# Antibody substitutions against tubulin-specific chaperone A

The target is tubulin-specific chaperone A from Mesangiospermae.

Target sequence: MATLRNLKIKTSTCKRIVKELRSYEKEVEKEAAKTANMKENGADPYDLKQQENVLAESRMMVPDCHKRLETALADLKATLVL

Starting antibody Fv, numbered sequentially along each chain: VH: EVQLVQSGAEVKKPGASVKVSCKASGYTFTDHMMHWVRQAPGQGLEWIGYIFAGKGITTYRRKFQGRVTMTADTSTSTVYMELSSLRSEDTAVYYCARDGLGTYTREFAYWGQGTLVTVSS VL: DVQVTQSPSSLSASVGDRVTITCRSSQSLEDFFGIKKLSWYLHKPGKAPQLLIYEADIRESGVPDRFSGSGSGTDFTLTISSLQPEDFATYYCQQSRKYPLTFGQGTKVEIK

Here is the predicted structure of the unmutated complex.
Amino acid sequence: MATLRNLKIKTSTCKRIVKELRSYEKEVEKEAAKTANMKENGADPYDLKQQENVLAESRMMVPDCHKRLETALADLKATLVL
Amino acid sequence: EVQLVQSGAEVKKPGASVKVSCKASGYTFTDHMMHWVRQAPGQGLEWIGYIFAGKGITTYRRKFQGRVTMTADTSTSTVYMELSSLRSEDTAVYYCARDGLGTYTREFAYWGQGTLVTVSS
Amino acid sequence: DVQVTQSPSSLSASVGDRVTITCRSSQSLEDFFGIKKLSWYLHKPGKAPQLLIYEADIRESGVPDRFSGSGSGTDFTLTISSLQPEDFATYYCQQSRKYPLTFGQGTKVEIK
């Protein structure tokens, strides 16, 4: 049935976003540790700045992914109520 | 609908600079990164770097560091890529590209039409 | 840098054929929770590239279901189950696990 297929797709979307969120949280942890190590070891200033930009990018992935999850959950919920 | 519209073709001499524009519409400009990718004749796709206008963040592929500058004008929703000290091997079609899913994913769902930059004596 | 290598570099096929293209990475493209950071693009001369598949096996919106992706770790596959006239193009894989972002060298699919 088309409705059952849509529910299955929307459920899978939410599950994937949860996996992405957990992955982004771990990536932030790793990039922060890498940045700290580069500072401790006196890394080249340009390399450190680029790494700080990568860390800043990864820190933004988490709240963006939370927003995506909220939207996907709302869409799934709306489909279930109908 | 997301649209990325680039400036027109350029012909340049070696040693000059080129500045390619990419005007974005159909989404909140400051919520997404803009990437640049090029393709030289007979070659594959090559990632150059990105700008995230919302945070003032740029990241460049190392081979372009020192020659490429990416800027944004948030009032016109336009990204610029400037490549200096041009060489013949910089002859390529240059694309701007945006991520697809409203996350900071690194897959390119939206592309500009491309800008041919020709570097010749 | 993470290298990705496609095979074959080119192939000849007829409308209706099943086509398989592989992409091999120098490092695993899986993150800690198994998200596969590999995408596939279609590119025709004079056109912008078109995203087909992301996260190894998710079709982008509007992409026909004859396109499918699979794989894990370092080995990934794009399959076109029944080639159509509009599918003659060059295909690229792209890894998004680490910067710099890198593309395969391309696979040209030609009419036999």
């Amino acid at each position: 049935m088309a409705t059952l297929r849509n529910l299955k797709i929307k459920t899978s979307t939410c599950k994937r976003i949860v996996k992405e969120l957990r992955s982004y949280e771990k990536e932030v942890e790793k990039e922060a540790a890498k940045t700290a190590n580069m500072k401790e070891n006196g890394a080249d200033p340009y390399d450190l700045k680029q790494q700080e930009n990568v860390l800043a990018e990864s820190r933004m992935m988490v709240p963006d992914c939370h927003k995506r999850l909220e939207t996907a959950l709302a869409d799934l919920k709306a489909t279930l109520v109908l | 609908e997301v649209q990325l519209v680039q400036s027109g073709a350029e012909v340049k001499k070696p040693g000059a600079s080129v500045k390619v524009s990419c005007k974005a519409s159909g989404y909140t400009f400051t919520d997404h990164m803009m990437h640049w990718v090029r393709q030289a004749p007979g070659q594959g796709l090559e990632w150059i770097g990105y700008i995230f206008a919302g945070k003032g963040i740029t990241t460049y592929r190392r081979k372009f560091q020192g020659r490429v500058t990416m800027t944004a004008d948030t009032s016109t929703s336009t990204v610029y890529m400037e490549l200096s000290s041009l060489r013949s091997e910089d002859t390529a079609v240059y694309y701007c590209a945006r991520d697809g899913l409203g996350t900071y994913t690194r897959e390119f769902a939206y592309w500009g039409q491309g800008t041919l930059v020709t570097v010749s004596s | 840098d993470v290298q990705v290598t496609q095979s074959p570099s080119s192939l000849s096929a007829s409308v209706g054929d099943r086509v398989t293209i592989t992409c091999r990475s120098s490092q695993s493209l899986e993150d800690f929770f198994g998200i596969k950071k590999l995408s596939w693009y279609l590119h025709k001369p004079g056109k912008a590239p078109q995203l087909l598949i992301y996260e190894a096996d998710i079709r982008e919106s509007g992409v026909p279901d004859r396109f499918s992706g699979s794989g894990s770790g370092t080995d990934f596959t794009l399959t076109i189950s029944s080639l159509q006239p509009e599918d003659f193009a060059t295909y690229y894989c792209q890894q998004s696990r680490k910067y710099p972002l890198t593309f395969g060298q391309g696979t040209k699919v030609e009419i036999k």

All structures and outcomes here come from computed predictions, not from measurements of affinity.

## The heavy-chain loops and the target's acidic residues

The first mutant, heavy-chain R106Y + light-chain D31E, is predicted to be deleterious. In the starting design, the CDR-H3 arginine forms salt bridges with target E27 and E57, and the CDR-L1 aspartate hydrogen-bonds to target S23. Tyrosine cannot replace that charge, but the mutant cannot be placed reliably, so its contacts are unknown. The starting design remains the baseline.

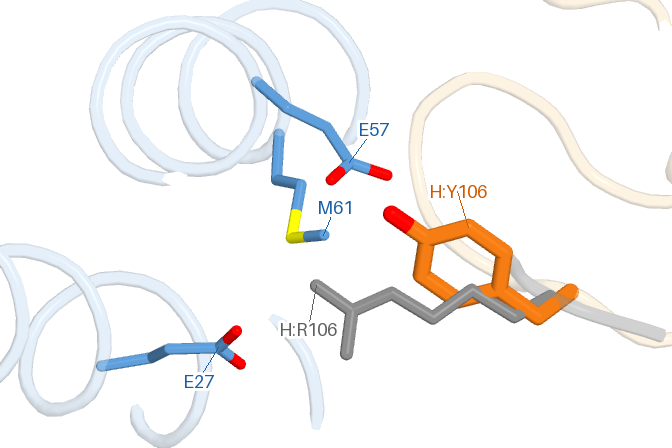
Heavy-chain R106Y overlaid on the earlier pose, with the old side chain gray, the new one orange, and target E27, E57 and M61 blue. In every panel, a dashed line is a polar contact in that particular model; the text follows the consensus of the predictions, so the two can differ.

Heavy-chain I57M + T103K comes out far ahead in the prediction and becomes the baseline. In CDR-H2, isoleucine touches only target N53, while the longer methionine also reaches A56 and M60. In CDR-H3, lysine packs against target D64, replacing a backbone hydrogen bond. Heavy-chain R62 also gains a salt bridge to target D44. Broader nonpolar packing and complementary charge may both contribute.

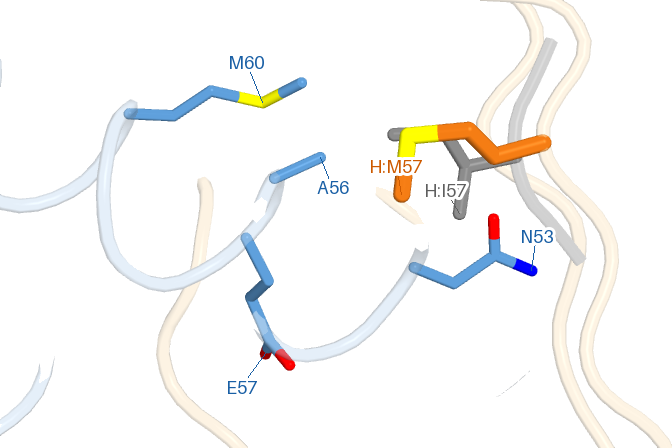
Heavy-chain I57M with target N53, A56, E57 and M60.

Heavy-chain F52M + light-chain R97Y falls behind this baseline in the prediction. The CDR-H2 methionine keeps the contact with target M60 and adds E57, but the CDR-L3 tyrosine gives up arginine's salt bridge to target E27. That lost charge pair plausibly outweighs the added packing.

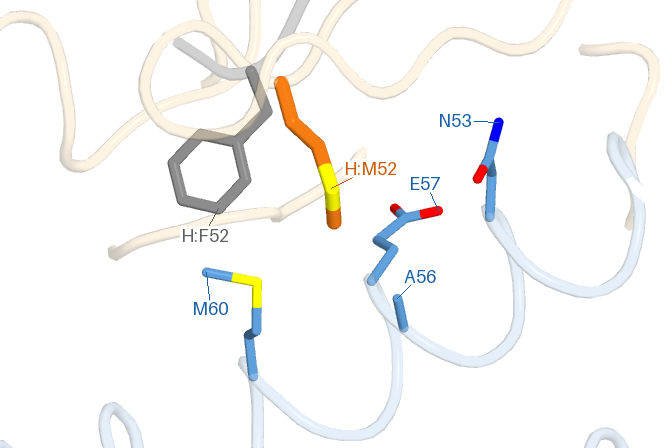
Heavy-chain F52M with target N53, A56, E57 and M60.

For heavy-chain M33R + T58Q, the predicted effect is deleterious. The CDR-H1 arginine adds a salt bridge to target E57, and glutamine preserves the backbone hydrogen bond to target N53. However, heavy-chain T59 and Y104 lose contacts with target N53 and M60, respectively, suggesting that the new side chains disturb their neighbors.

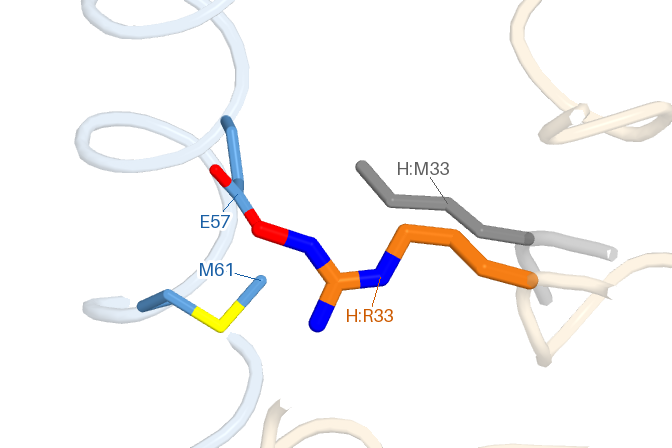
Heavy-chain M33R with target E57 and M61.

## The light chain along target R16 to K30

Heavy-chain K55F + light-chain I58E is predicted to be strongly deleterious. Phenylalanine rests against target M60 as lysine did. The CDR-L2 glutamate loses isoleucine's packing against target R16 and forms no salt bridge in return, while light-chain D31 and I35 also disengage. An opposite charge nearby does not guarantee a pairing.

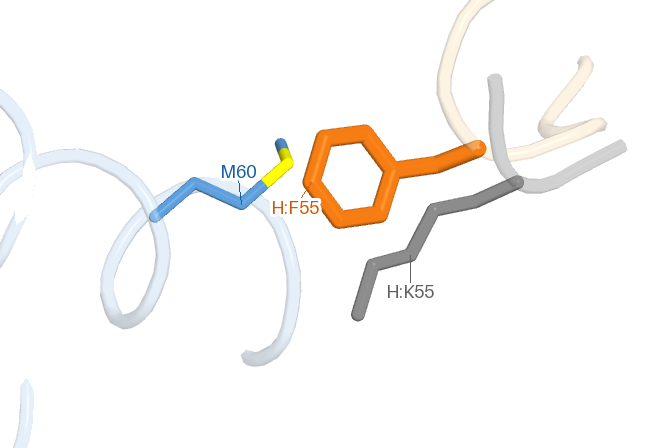
Heavy-chain K55F beside target M60.

With light-chain I35T + I58M, the design comes out behind in the prediction. I35 lies against target K19 and E20, and I58 against target R16, but neither replacement holds a contact. Charged side chains have nonpolar stems, which isoleucine may fit better than the smaller threonine or flexible methionine.

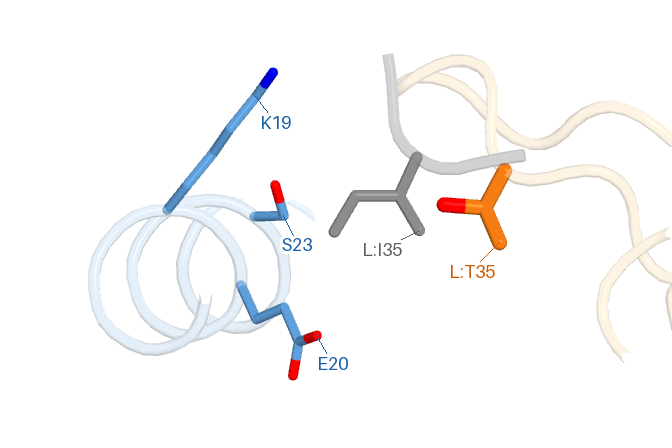
Light-chain I35T with target K19, E20 and S23.

The prediction puts heavy-chain K103T + light-chain F33I behind the baseline. Threonine only grazes target D64, where lysine packed. In CDR-L1, replacing the ring with isoleucine moves the packing from target R22 and S23 to K19 and S23. Either smaller side chain could be responsible.

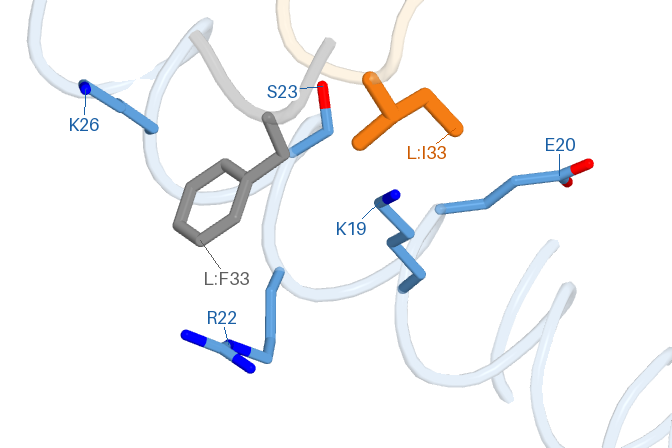
Light-chain F33I with target K19, E20, R22, S23 and K26.

Light-chain I35E + R97D is predicted to be deleterious. Position 35 loses its packing against target K19 and E20, and position 97 its salt bridge to target E27. Both substitutions put acids where the old residues met a target glutamate, so repulsion is a reasonable explanation.

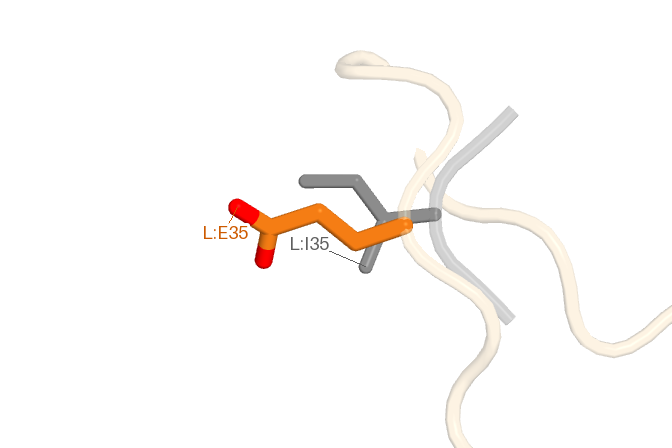
Light-chain I35E, with the old binder overlaid on the new pose and no target residue near enough to draw.

Light-chain D31N + G34R trails the baseline in the prediction. Asparagine retains the hydrogen bond to target S23, while arginine finds no stable partner where glycine brushed target K19. These small contact changes do not explain the result.

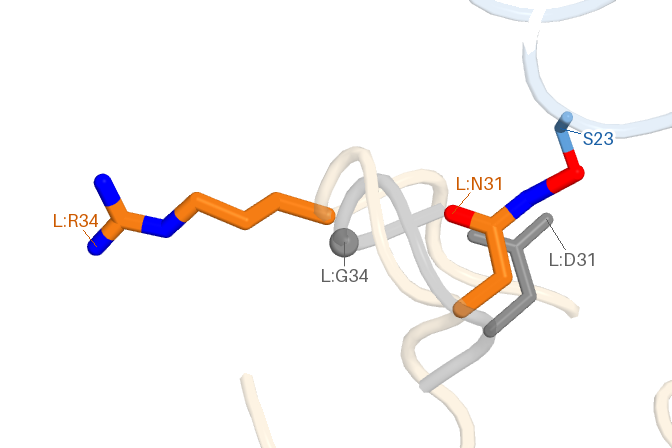
Light-chain D31N + G34R with target S23.

## The surface around target E57, M61 and D64

Heavy-chain M33F + L101M is predicted to be beneficial, and both substitutions join the baseline. Phenylalanine keeps the packing against target E57 and extends it to M60. Methionine reaches target M61 and D64, where leucine had no lasting contact. Heavy-chain Y104 gives up both target methionines, so the gain may reflect a better-fitting cover for the same nonpolar patch.

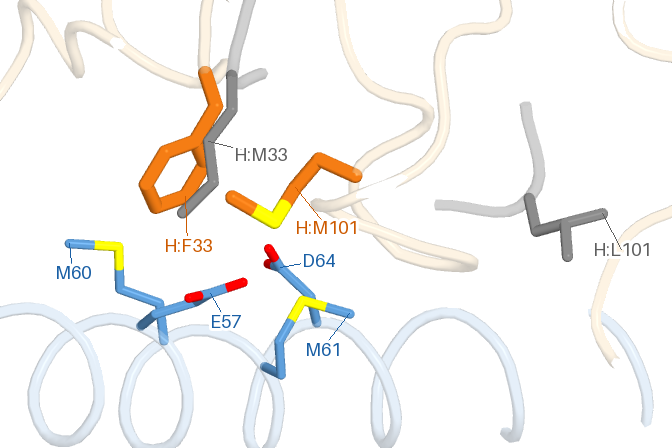
Heavy-chain M33F + L101M with target E57, M60, M61 and D64.

Heavy-chain Y50E + light-chain Y99V comes out behind in the prediction. The heavy-chain tyrosine only skims target N53, but the light-chain tyrosine packs against target V54 and E57 and hydrogen-bonds to the latter. The replacements keep none of this, and the pose shifts. Valine lacks the reach and hydroxyl, and glutamate may suit this acidic region poorly.

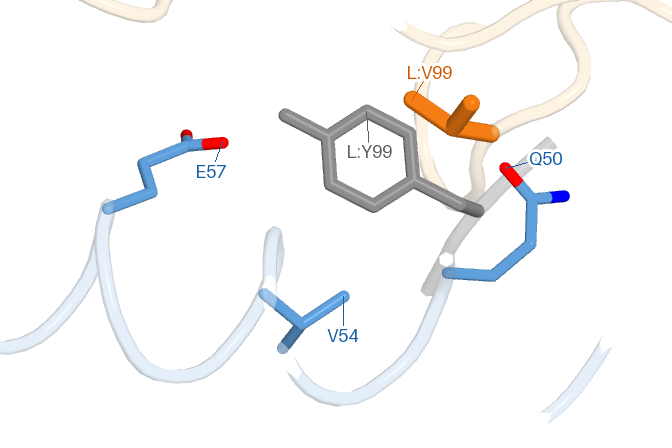
Light-chain Y99V with target Q50, V54 and E57.

The prediction places heavy-chain G102L + K103T far behind. Glycine's backbone hydrogen bond to target R68 disappears, as does lysine's faint contact there, and heavy-chain T105 leaves target M61. Glycine may permit a CDR-H3 shape that leucine resists, although its effect is not isolated.

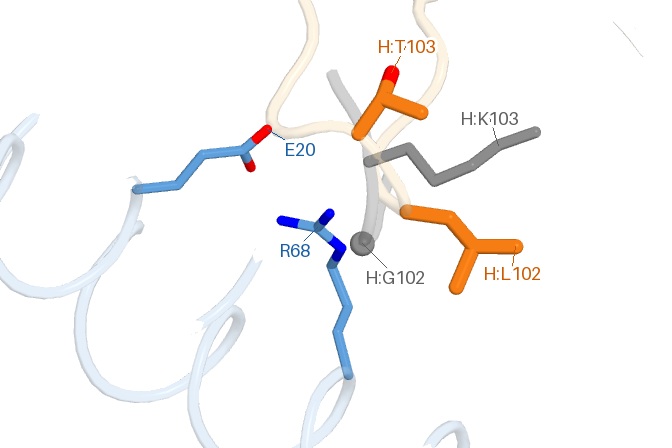
Heavy-chain G102L + K103T with target E20 and R68, the old binder overlaid on the new pose.

## CDR-H3 and the light chain across both helices

Heavy-chain K103R + light-chain D31A comes out ahead in the prediction and is carried forward. Arginine trades a marginal contact with target R68 for equally marginal ones with M61 and D64. Alanine loses the hydrogen bond to target S23, but light-chain F32 now packs there and bonds through its backbone, while light-chain K37 hydrogen-bonds to target Y24. The smaller residue may let CDR-L1 settle closer.

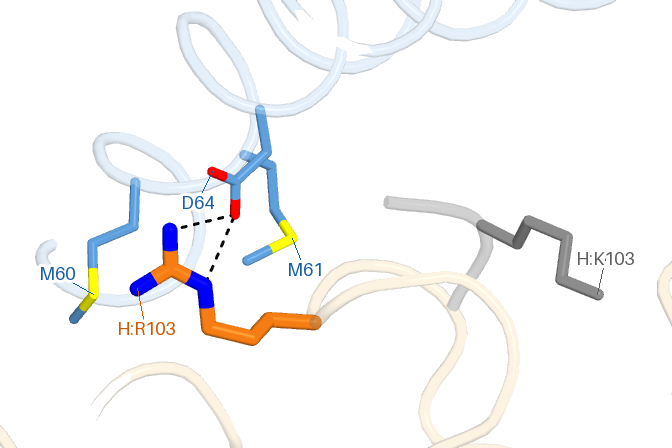
Heavy-chain K103R with target M60, M61 and D64, the old binder overlaid on the new pose.

Light-chain F33G + E60A is predicted to be deleterious. The ring spans target K19, R22, S23 and K26, whereas glycine scarcely reaches K19. Light-chain position 60 has no stable target contact in either form, making the missing ring the likelier cause.

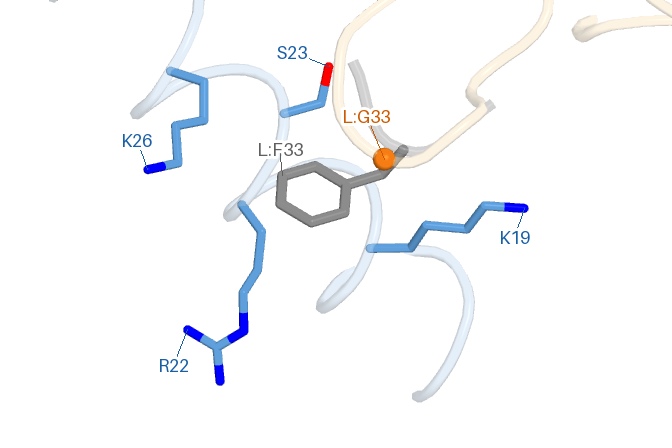
Light-chain F33G with target K19, R22, S23 and K26.

For heavy-chain R106K + light-chain K37A, the predicted effect is strongly deleterious. The new lysine preserves the salt bridge to target E57, but alanine cannot keep the hydrogen bond to target Y24. The pose shifts and light-chain F32 loses much of its hold, suggesting that one or both original residues help seat the antibody.

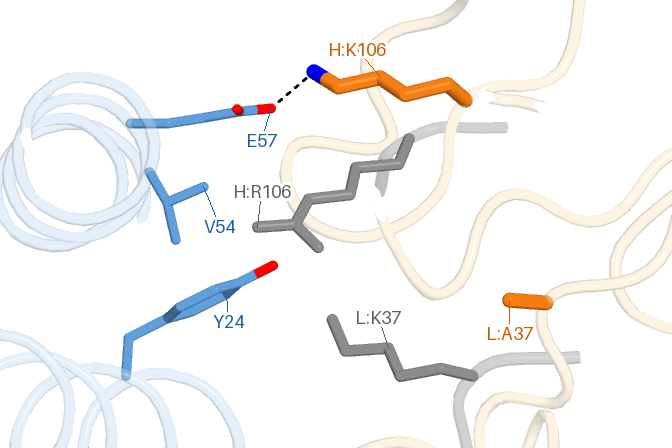
Heavy-chain R106K + light-chain K37A with target Y24, V54 and E57.

Heavy-chain Y104T + light-chain Y99H lands behind the baseline in the prediction. Threonine only brushes target M61, where tyrosine packed. Histidine retains the hydrogen bond to target E57 but loses the packing against V54 and E57. New hydrogen bonds elsewhere apparently fail to make up for the lost contacts.

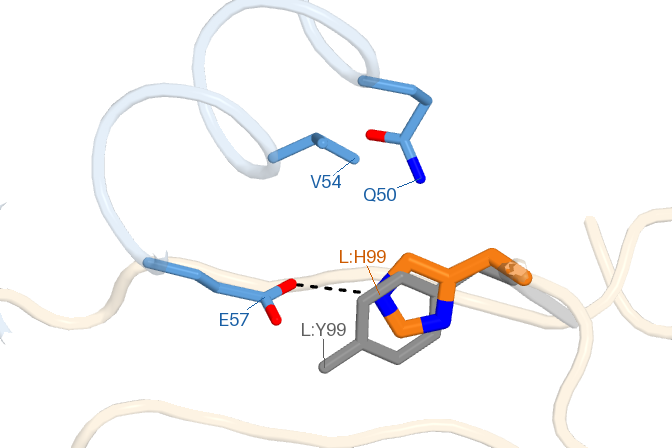
Light-chain Y99H with target Q50, V54 and E57.

## The whole interface

The best design carries heavy-chain M33F + I57M + L101M + T103R and light-chain D31A. It comes out far ahead of the start in the prediction, with a confidently modelled interface.

Final sequence: VH: EVQLVQSGAEVKKPGASVKVSCKASGYTFTDHFMHWVRQAPGQGLEWIGYIFAGKGMTTYRRKFQGRVTMTADTSTSTVYMELSSLRSEDTAVYYCARDGMGRYTREFAYWGQGTLVTVSS VL: DVQVTQSPSSLSASVGDRVTITCRSSQSLEAFFGIKKLSWYLHKPGKAPQLLIYEADIRESGVPDRFSGSGSGTDFTLTISSLQPEDFATYYCQQSRKYPLTFGQGTKVEIK

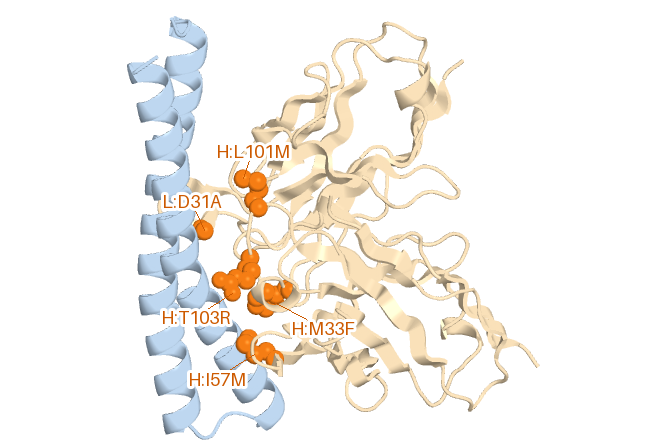
The final complex, with the target pale blue, the binder pale orange and side chains that differ from the start as orange spheres.

Because the substitutions come in pairs, preferences at single positions are inferences. On the heavy chain, the predictions favor nonpolar coverage around target A56, M60 and M61: phenylalanine at 33 and 52, methionine at 57 and tyrosine at 104. They also favor glycine at 102, a basic residue at 103 and arginine at 106, facing target E57. Heavy-chain M101 accompanies a gain, though it has no firm contact in the final model.

On the light chain, they favor aromatic rings at 32 and 33 and isoleucines at 35 and 58, lying along the target helix from R16 to K30. Light-chain K37, R97 and Y99 supply polar partners for target Y24, E27 and E57, respectively.

The predictions disfavor acids at light-chain 35, 58 and 97, smaller replacements for the contacting rings, and extra polar bonds that come at the cost of surrounding packing.